# Side-chain replacements in a minibinder against ComFB

## The target and its site

The target was the late competence development protein ComFB from Marinitoga, possibly a single domain of the full protein.

Target sequence: MIIEKYHITNVMEHIVEEITNEMFAMPNIDMCICDRCRADVIALALNHLHPKYVVTEKGRLYSELQNYTFQTRAEVLTEVLKAMEKVKEHPSHPKEESIYRNEENIDLDELEKHFENISNNKKNK

The site was largely helical, with hydrophobic side chains bordered by charged ones. The binder, an 84-residue miniprotein, met it with its first strand and two helices.

Starting design: NEKYKIQFSEDISVIVNFFKKDGKSSAKIKIKTKDSEFEFIIKDKEDFKNSLEDVQRLKKEGIIDKMVFRAFLYELLFVIGLNR

Co-folded model of the target and the binder:
């Protein structure tokens, strides 16, 4: 929401989206990875979290995100994980339309590379 | 100086203590269940590999469920990312 130069933003939306995307990118994910399931997880997690609205001027959202604690991140992770279990059990599409990532043994080097790519993509050019 | 908790229920949680020493980051990750408590100290890549193997075994044995395992794995990878 925007009123003149002021932006009104729920910062939890960014944190939930970020963590959900990271969970959906993991090689051992055991649920449908389609865009609808991902969106359903984000929405369900947000509905179980207290929203945190901030007023920013253009370009200041980044410093507000830097102020969120590790405990806030942990609370978001908790709700994302719970939401994933619920969406896995009851997807909004027929189950035969599900898209799965192949389940593989966890390879530490592959996982490290995966998380490195996510971190580098957050590092804006 | 950073401690946080992923609480799934009254009895089931993952607790992370993250600390820096001499520019080097390390973590203590604790898994609490109704009947047990497991502690993992992560200082280097060897600790990372050993801890992951141990927690995979706990999952296979049914001592922890999939949600606890995913939380542990996510936090383990998060801690490694902070060391870079």
């Amino acid at each position: 929401m925007i009123i003149e130069k002021y932006h009104i933003t729920n910062v939890m939306e960014h944190i939930v989206e970020e963590i959900t995307n990271e969970m959906f990118a993991m090689p051992n994910i055991d649920m449908c990875i389609c865009d609808r399931c991902r969106a359903d997880v984000i929405a369900l997690a947000l509905n179980h979290l207290h929203p945190k609205y901030v007023v920013t001027e253009k370009g200041r959202l980044y410093s507000e995100l830097q102020n969120y604690t590790f405990q806030t991140r942990a609370e978001v992770l908790t709700e994302v994980l719970k939401a994933m279990e619920k969406v896995k059990e009851h997807p909004s599409h027929p189950k035969e339309e599900s898209i799965y990532r192949n389940e593989e043994n966890i390879d530490l080097d592959e996982l490290e590379k995966h998380f490195e790519n996510i971190s580098n993509n957050k590092k804006n050019k | 100086n950073e401690k946080y908790k992923i609480q799934f229920s009254e009895d089931i949680s993952v607790i992370v203590n993250f600390f820096k020493k001499d520019g080097k980051s390390s973590a203590k990750i604790k898994i609490k269940t109704k009947d047990s408590e497991f502690e993992f100290i992560i200082k280097d890549k060897e600790d990372f590999k050993n801890s992951l193997e141990d927690v995979q075994r706990l999952k296979k044995e049914g001592i922890i469920d999939k949600m606890v395992f995913r939380a542990f794995l996510y936090e383990l990878l998060f801690v490694i990312g902070l060391n870079r």

All structures and outcomes described here were computed, and none was measured in an experiment. Each mutant was made from the best design so far and compared with it. Replacements always refer to binder positions.

## Helix 2 and the edge of strand 1

R70L+E75Q made predicted affinity fall sharply. In helix 2, binder Arg70 had packed against target Met23, Ile29 and Leu81, hydrogen-bonded to the backbone of Asn28 and paired with Asp30. Binder Glu75 had formed a salt bridge with target Arg73. The mutant lacked both charges and could not be placed reliably on the target. Lost charge pairing may have contributed, but the two replacements could not be judged separately.

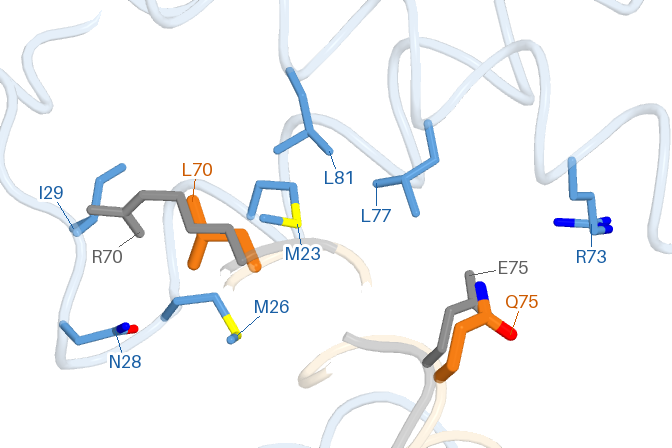
R70L+E75Q, with old side chains in gray, new ones in orange and target residues, including Met23, Asn28, Arg73 and Leu81, in blue. Only one of the repeated predictions is pictured each time, with dashes for its possible hydrogen bonds; the description keeps to bonds found in a majority of the models.

F78D also caused a large fall in predicted affinity. Binder Phe78, in helix 2, had rested against target Phe70 and Arg73, whereas the aspartate mutant had no dependable binding mode. A short carboxylate probably could not replace the broad nonpolar surface of the ring, even with an arginine nearby.

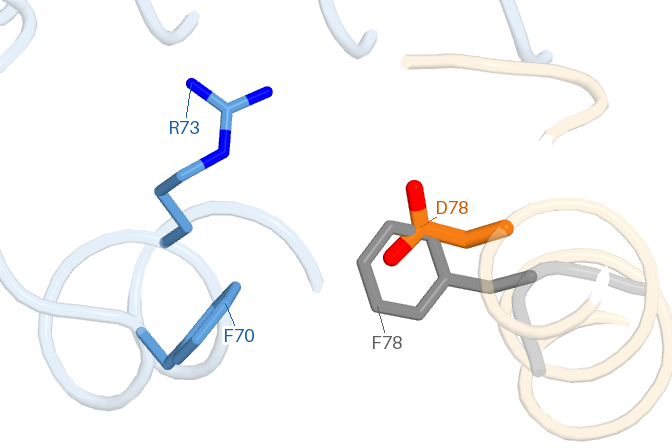
F78D beside target Phe70 and Arg73.

With K5P, predicted affinity dropped steeply. Binder Lys5, in strand 1, had made a backbone hydrogen bond to target Gln71. Proline lost this bond and only grazed target Ala74 and Thr78, while binder Glu2 came away from target Phe70. Proline has no amide hydrogen and restricts the backbone, so it probably disturbed the strand's fit.

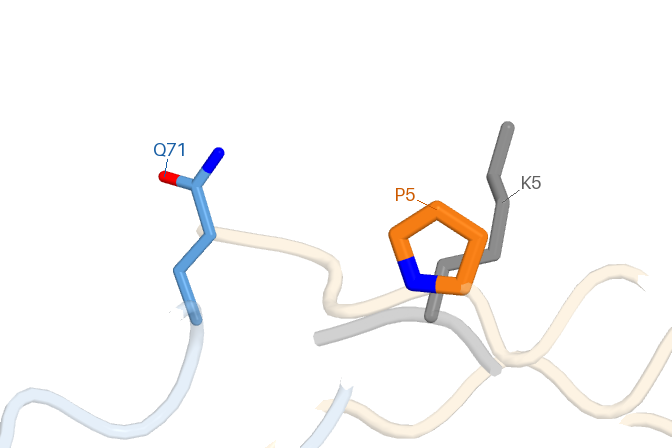
K5P beside target Gln71.

## The helical face and its adjoining loop

F48Y+L77M left predicted affinity about the same. In helix 1, binder Phe48 had packed against target Leu108, but tyrosine found no lasting partner. In helix 2, binder Leu77 had met target Leu111 and Phe115, and methionine instead reached Met26, Phe115 and Ile118. The flexible side chain seemed compatible with this hydrophobic patch, although a gain and a loss might have cancelled. Neither replacement was kept.

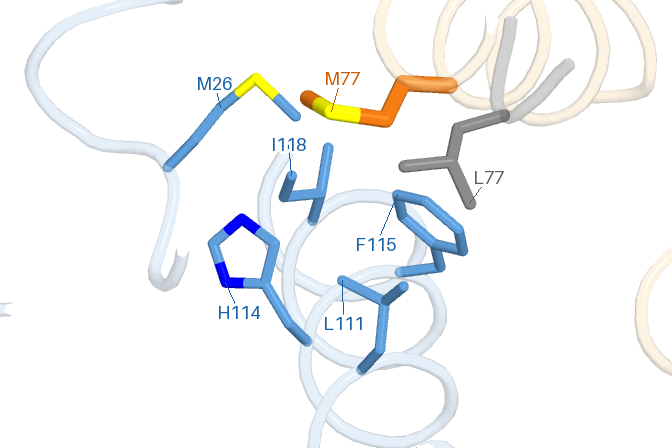
L77M among target Met26, Leu111, Phe115 and Ile118.

Predicted affinity rose with E53R. Binder Glu53, in helix 1, had made no stable contact, and arginine only brushed target Leu108. The binder nevertheless shifted on the target: its Lys66 gained a salt bridge to target Glu85, its Leu76 met target Phe115 and its Leu77 reached target Ile118. A positive charge may have suited this acidic stretch of the target better than a negative one, though the arginine's own contact did not explain the gain. This mutant became the best design so far.

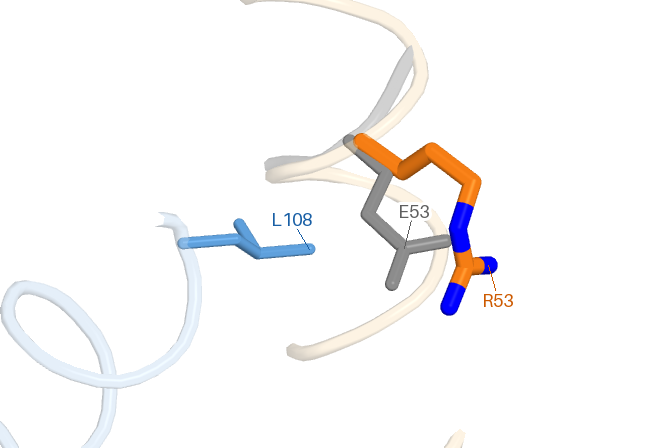
E53R near target Leu108, with the old binder superimposed on the new pose.

G81W lowered predicted affinity greatly. Both the glycine and the tryptophan at this loop position made only glancing contact with target Lys122. Elsewhere, binder Phe18 and Met67 gained contacts with target Phe70 and Glu85, respectively, but binder Ile6 lost target Leu77 and binder Leu76 lost target Phe115. The loop may have needed glycine's small size or backbone freedom.

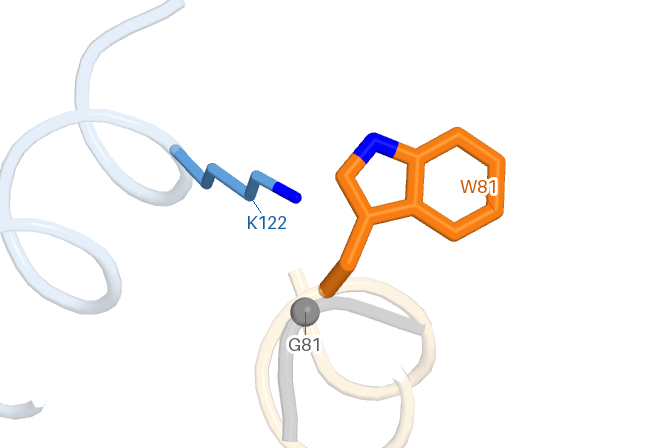
G81W near target Lys122.

## Strand 1 and the two helices

For Y4D, the fall in predicted affinity was large. Binder Tyr4, in strand 1, had packed against target Phe70 and Gln71. Aspartate touched target Phe70 and Ala74 and formed a salt bridge with Arg73, and binder Phe18 also reached target Phe70. The new charge pair evidently did not make up for the ring. As with F78D, the surface around target Phe70 appeared to prefer an aromatic partner to an acid.

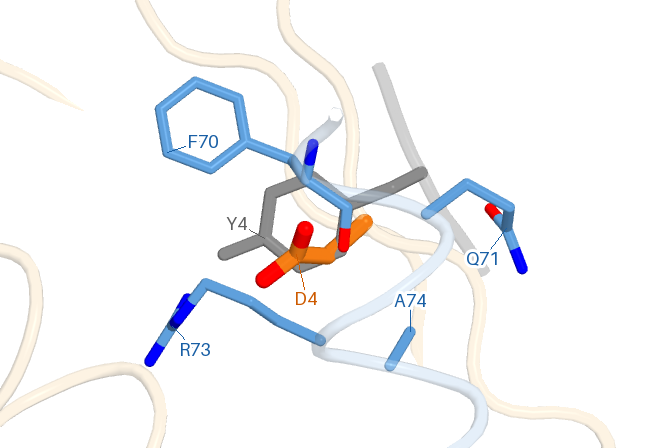
Y4D with target Phe70, Gln71, Arg73 and Ala74.

K45Y+R70M raised predicted affinity. In helix 1, binder Lys45 had formed a salt bridge with target Glu116, and tyrosine both hydrogen-bonded to that glutamate and packed against it. In helix 2, methionine gave up the arginine's contacts with target Asn28, Ile29, Asp30 and Leu81 and settled against Met26. Binder Lys66 took over the bond to the target's Asn28 backbone, losing its salt bridge to target Glu85 but also escaping the like charge of target Lys88.

Either replacement could have driven the gain, and both were carried forward. Arginine was thus dispensable at position 70 in this background, so the fall with R70L+E75Q may have reflected leucine's shape or the loss of binder Glu75.

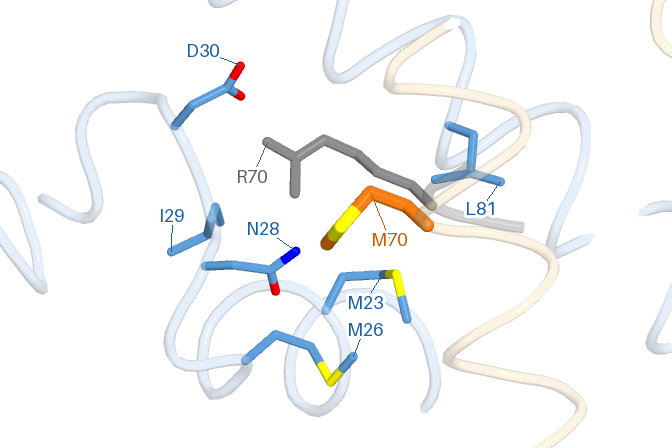
R70M with target Met23, Met26, Asn28, Ile29, Asp30 and Leu81.

L77K+R84S made little difference to predicted affinity. Binder Leu77 had packed against target Met26 and Phe115, and lysine lay against Phe115 and Ile118, presumably using its aliphatic stem. In the loop, binder Arg84 had skimmed target Ser119, whereas serine met Lys122. Binder Ile80 gained contact with target Ser119, while binder Tyr74 lost its contacts with target Glu22. Position 77 seemed to accept several side chains with some nonpolar length, but this pair was not kept.

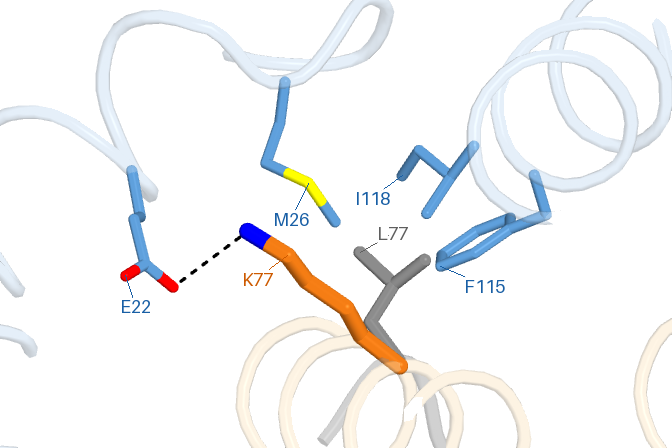
L77K with target Glu22, Met26, Phe115 and Ile118.

E2L+F8S brought a steep fall in predicted affinity. Leucine at position 2 kept the glutamate's contact with target Phe70 and added Gln71. Serine at position 8, however, lost the phenylalanine's packing against target Thr78 and Leu81. Between these positions, strand 1 loosened: binder Tyr4 and Lys5 lost target Gln71, and binder Ile6 lost target Ala74. Removal of the ring was the likelier cause, although this pair could not establish it.

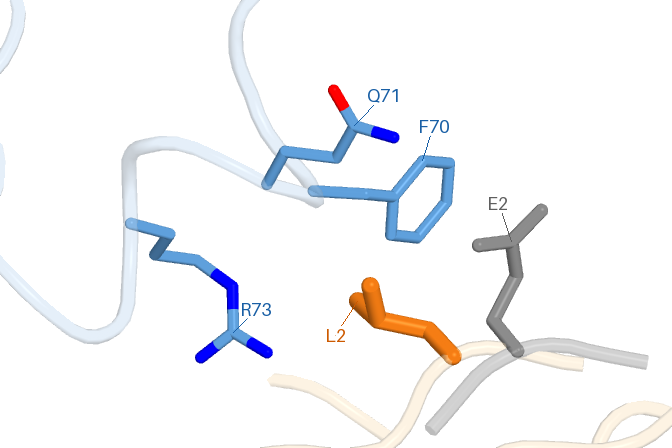
E2L beside target Phe70, Gln71 and Arg73.

Predicted affinity fell heavily with Q56F+Y74M. Binder Gln56, in helix 1, had packed against target Leu108. Binder Tyr74, in helix 2, had packed against target Ile19, Glu22, Met23 and Leu77 and hydrogen-bonded to Glu22 and Arg73. No trustworthy complex emerged for the mutant. Methionine offers neither a ring nor a hydroxyl for this mixed pocket, which could account for the fall, but crowding by the new phenylalanine was also possible.

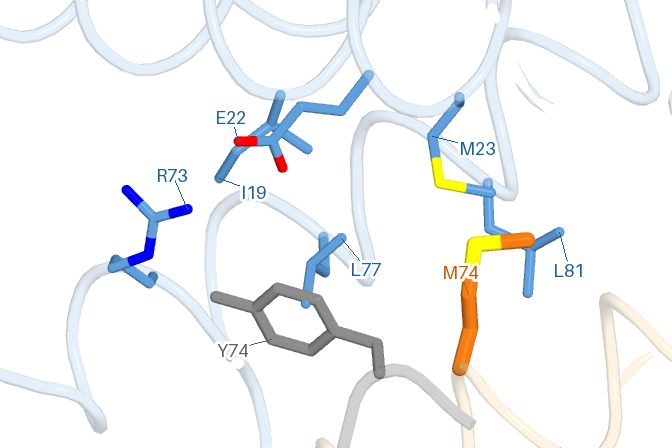
Y74M among target Ile19, Glu22, Met23, Arg73, Leu77 and Leu81.

K5I produced a rise in predicted affinity. Unlike proline, isoleucine preserved the backbone hydrogen bond from strand 1 to target Gln71, and it added no contact of its own. Farther away, binder Tyr45 gained a bond to the backbone of target Glu112 and packing on Phe115, and binder Leu82 reached target Ile118. Binder Leu52 lost target Glu112 and Phe115. Beta-branched residues favor strands, so isoleucine may have steadied the backbone that presents this bond. The replacement joined the best design so far.

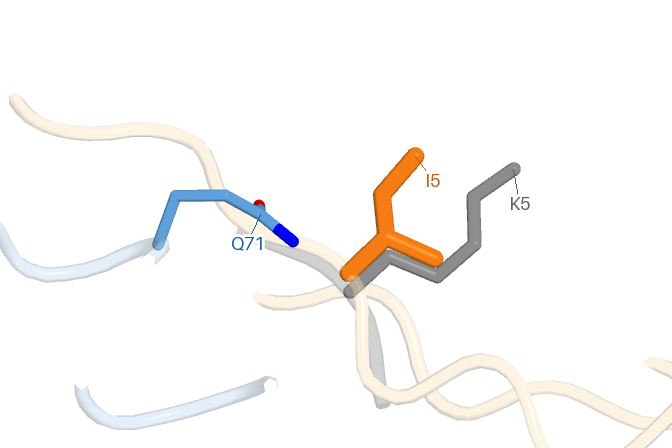
K5I beside target Gln71.

L52S sent predicted affinity far lower. Binder Leu52, in helix 1, had packed against target Leu108 and Leu111, and serine reached only Leu108. Binder Tyr45 lost target Phe115 and its bonds to the target backbone, engaging the Glu112 side chain instead. A small polar residue probably left the space beside the target's leucines underfilled.

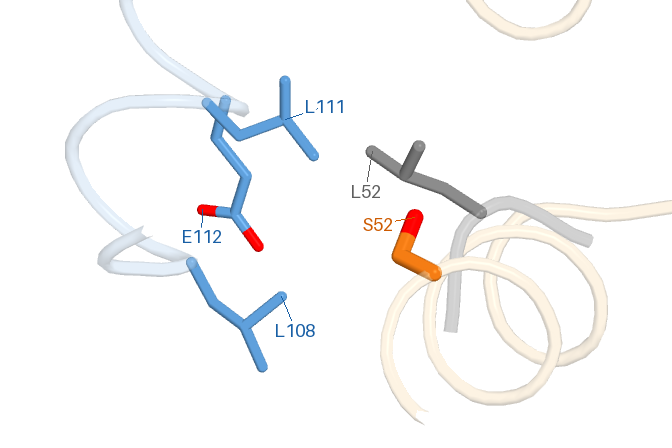
L52S with target Leu108, Leu111 and Glu112.

## The strand beside target Thr78 and Lys82

With Q7F, predicted affinity fell. Binder Gln7, in strand 1, had only grazed target Thr78 and Lys82, and phenylalanine only grazed Thr78. Binder Phe8 lost its packing on target Thr78, and binder Tyr45 lost target Phe115 and its bond to the Glu112 backbone. The ring added no useful packing, and its effect was probably indirect.

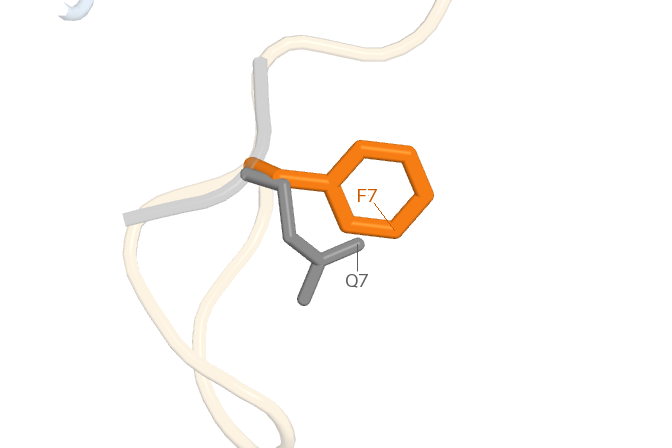
Q7F, with no target residue close enough to be drawn.

Q7K+F69I led to a large drop in predicted affinity. Lysine, like glutamine, stayed at the fringe of target Thr78 and Lys82. In helix 2, binder Phe69 had packed against target Leu111, but isoleucine made no lasting contact. Binder Phe8 again lost target Thr78, and binder Tyr45 lost target Phe115. The shorter side chain at position 69 and a positive charge near target Lys82 were both plausible causes.

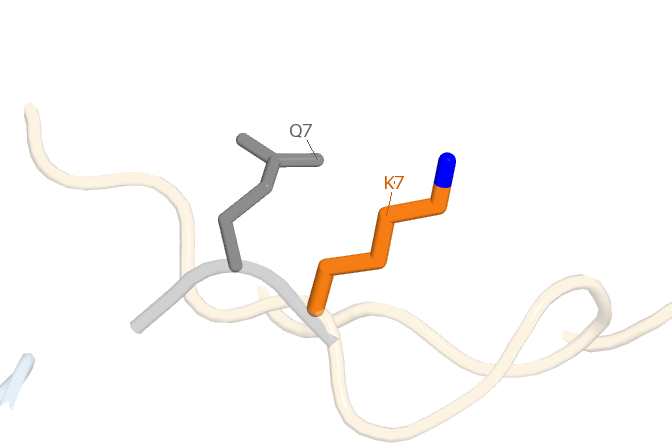
Q7K, with no target residue near enough to be shown.

F8H reduced predicted affinity severely. Binder Phe8 had packed against target Thr78 and Leu81 and made a backbone hydrogen bond to Lys82, and histidine held none of these contacts. Binder Tyr45 and Gln56 also lost target Phe115 and Leu108, respectively. Together with E2L+F8S, this suggested that position 8 needed a large nonpolar side chain and that a smaller, polar ring was insufficient.

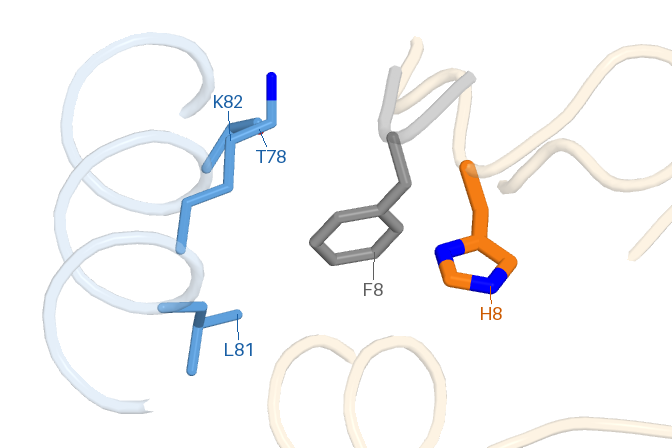
F8H with target Thr78, Leu81 and Lys82.

## The resulting complex

The best design overall carried K5I+K45Y+E53R+R70M. Its predicted affinity was far above that of the starting design, and its interface was modelled with confidence. In this complex, binder Arg53 packed against target Leu108 and formed a salt bridge with Glu112.

Final design: NEKYIIQFSEDISVIVNFFKKDGKSSAKIKIKTKDSEFEFIIKDYEDFKNSLRDVQRLKKEGIIDKMVFMAFLYELLFVIGLNR

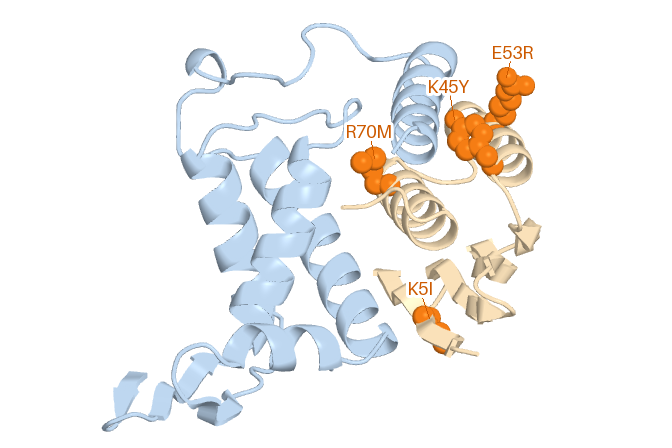
The whole final complex, with the target in pale blue, the binder in pale orange and side chains that differ from the start as orange spheres.

## What ComFB asks of a binder

The predictions favored nonpolar coverage of the target helix running from Phe70 to Leu81. Binder Tyr4 and Phe78 supplied rings beside target Phe70, and binder Phe8 covered target Thr78 and Leu81. Position 5 did best with a strand-favoring isoleucine that kept the backbone bond to target Gln71.

Along the target helix bearing Leu108, Leu111 and Phe115, they favored a hydrophobic side chain at binder position 52 and arginine at 53, near the acidic residues. Binder Tyr45, Met70, Phe69 and Tyr74 also belonged to the preferred interface, with Tyr74 offering a ring to target Met23 and a hydroxyl to target Glu22. The evidence for these four came from paired replacements, as did the apparent tolerance of position 77.

The predictions disfavored acids at binder positions 4 and 78, smaller polar residues at 8 and 52, proline at 5 and bulky rings at 7 and 81. At position 4, even a new salt bridge did not compensate for the loss of an aromatic side chain.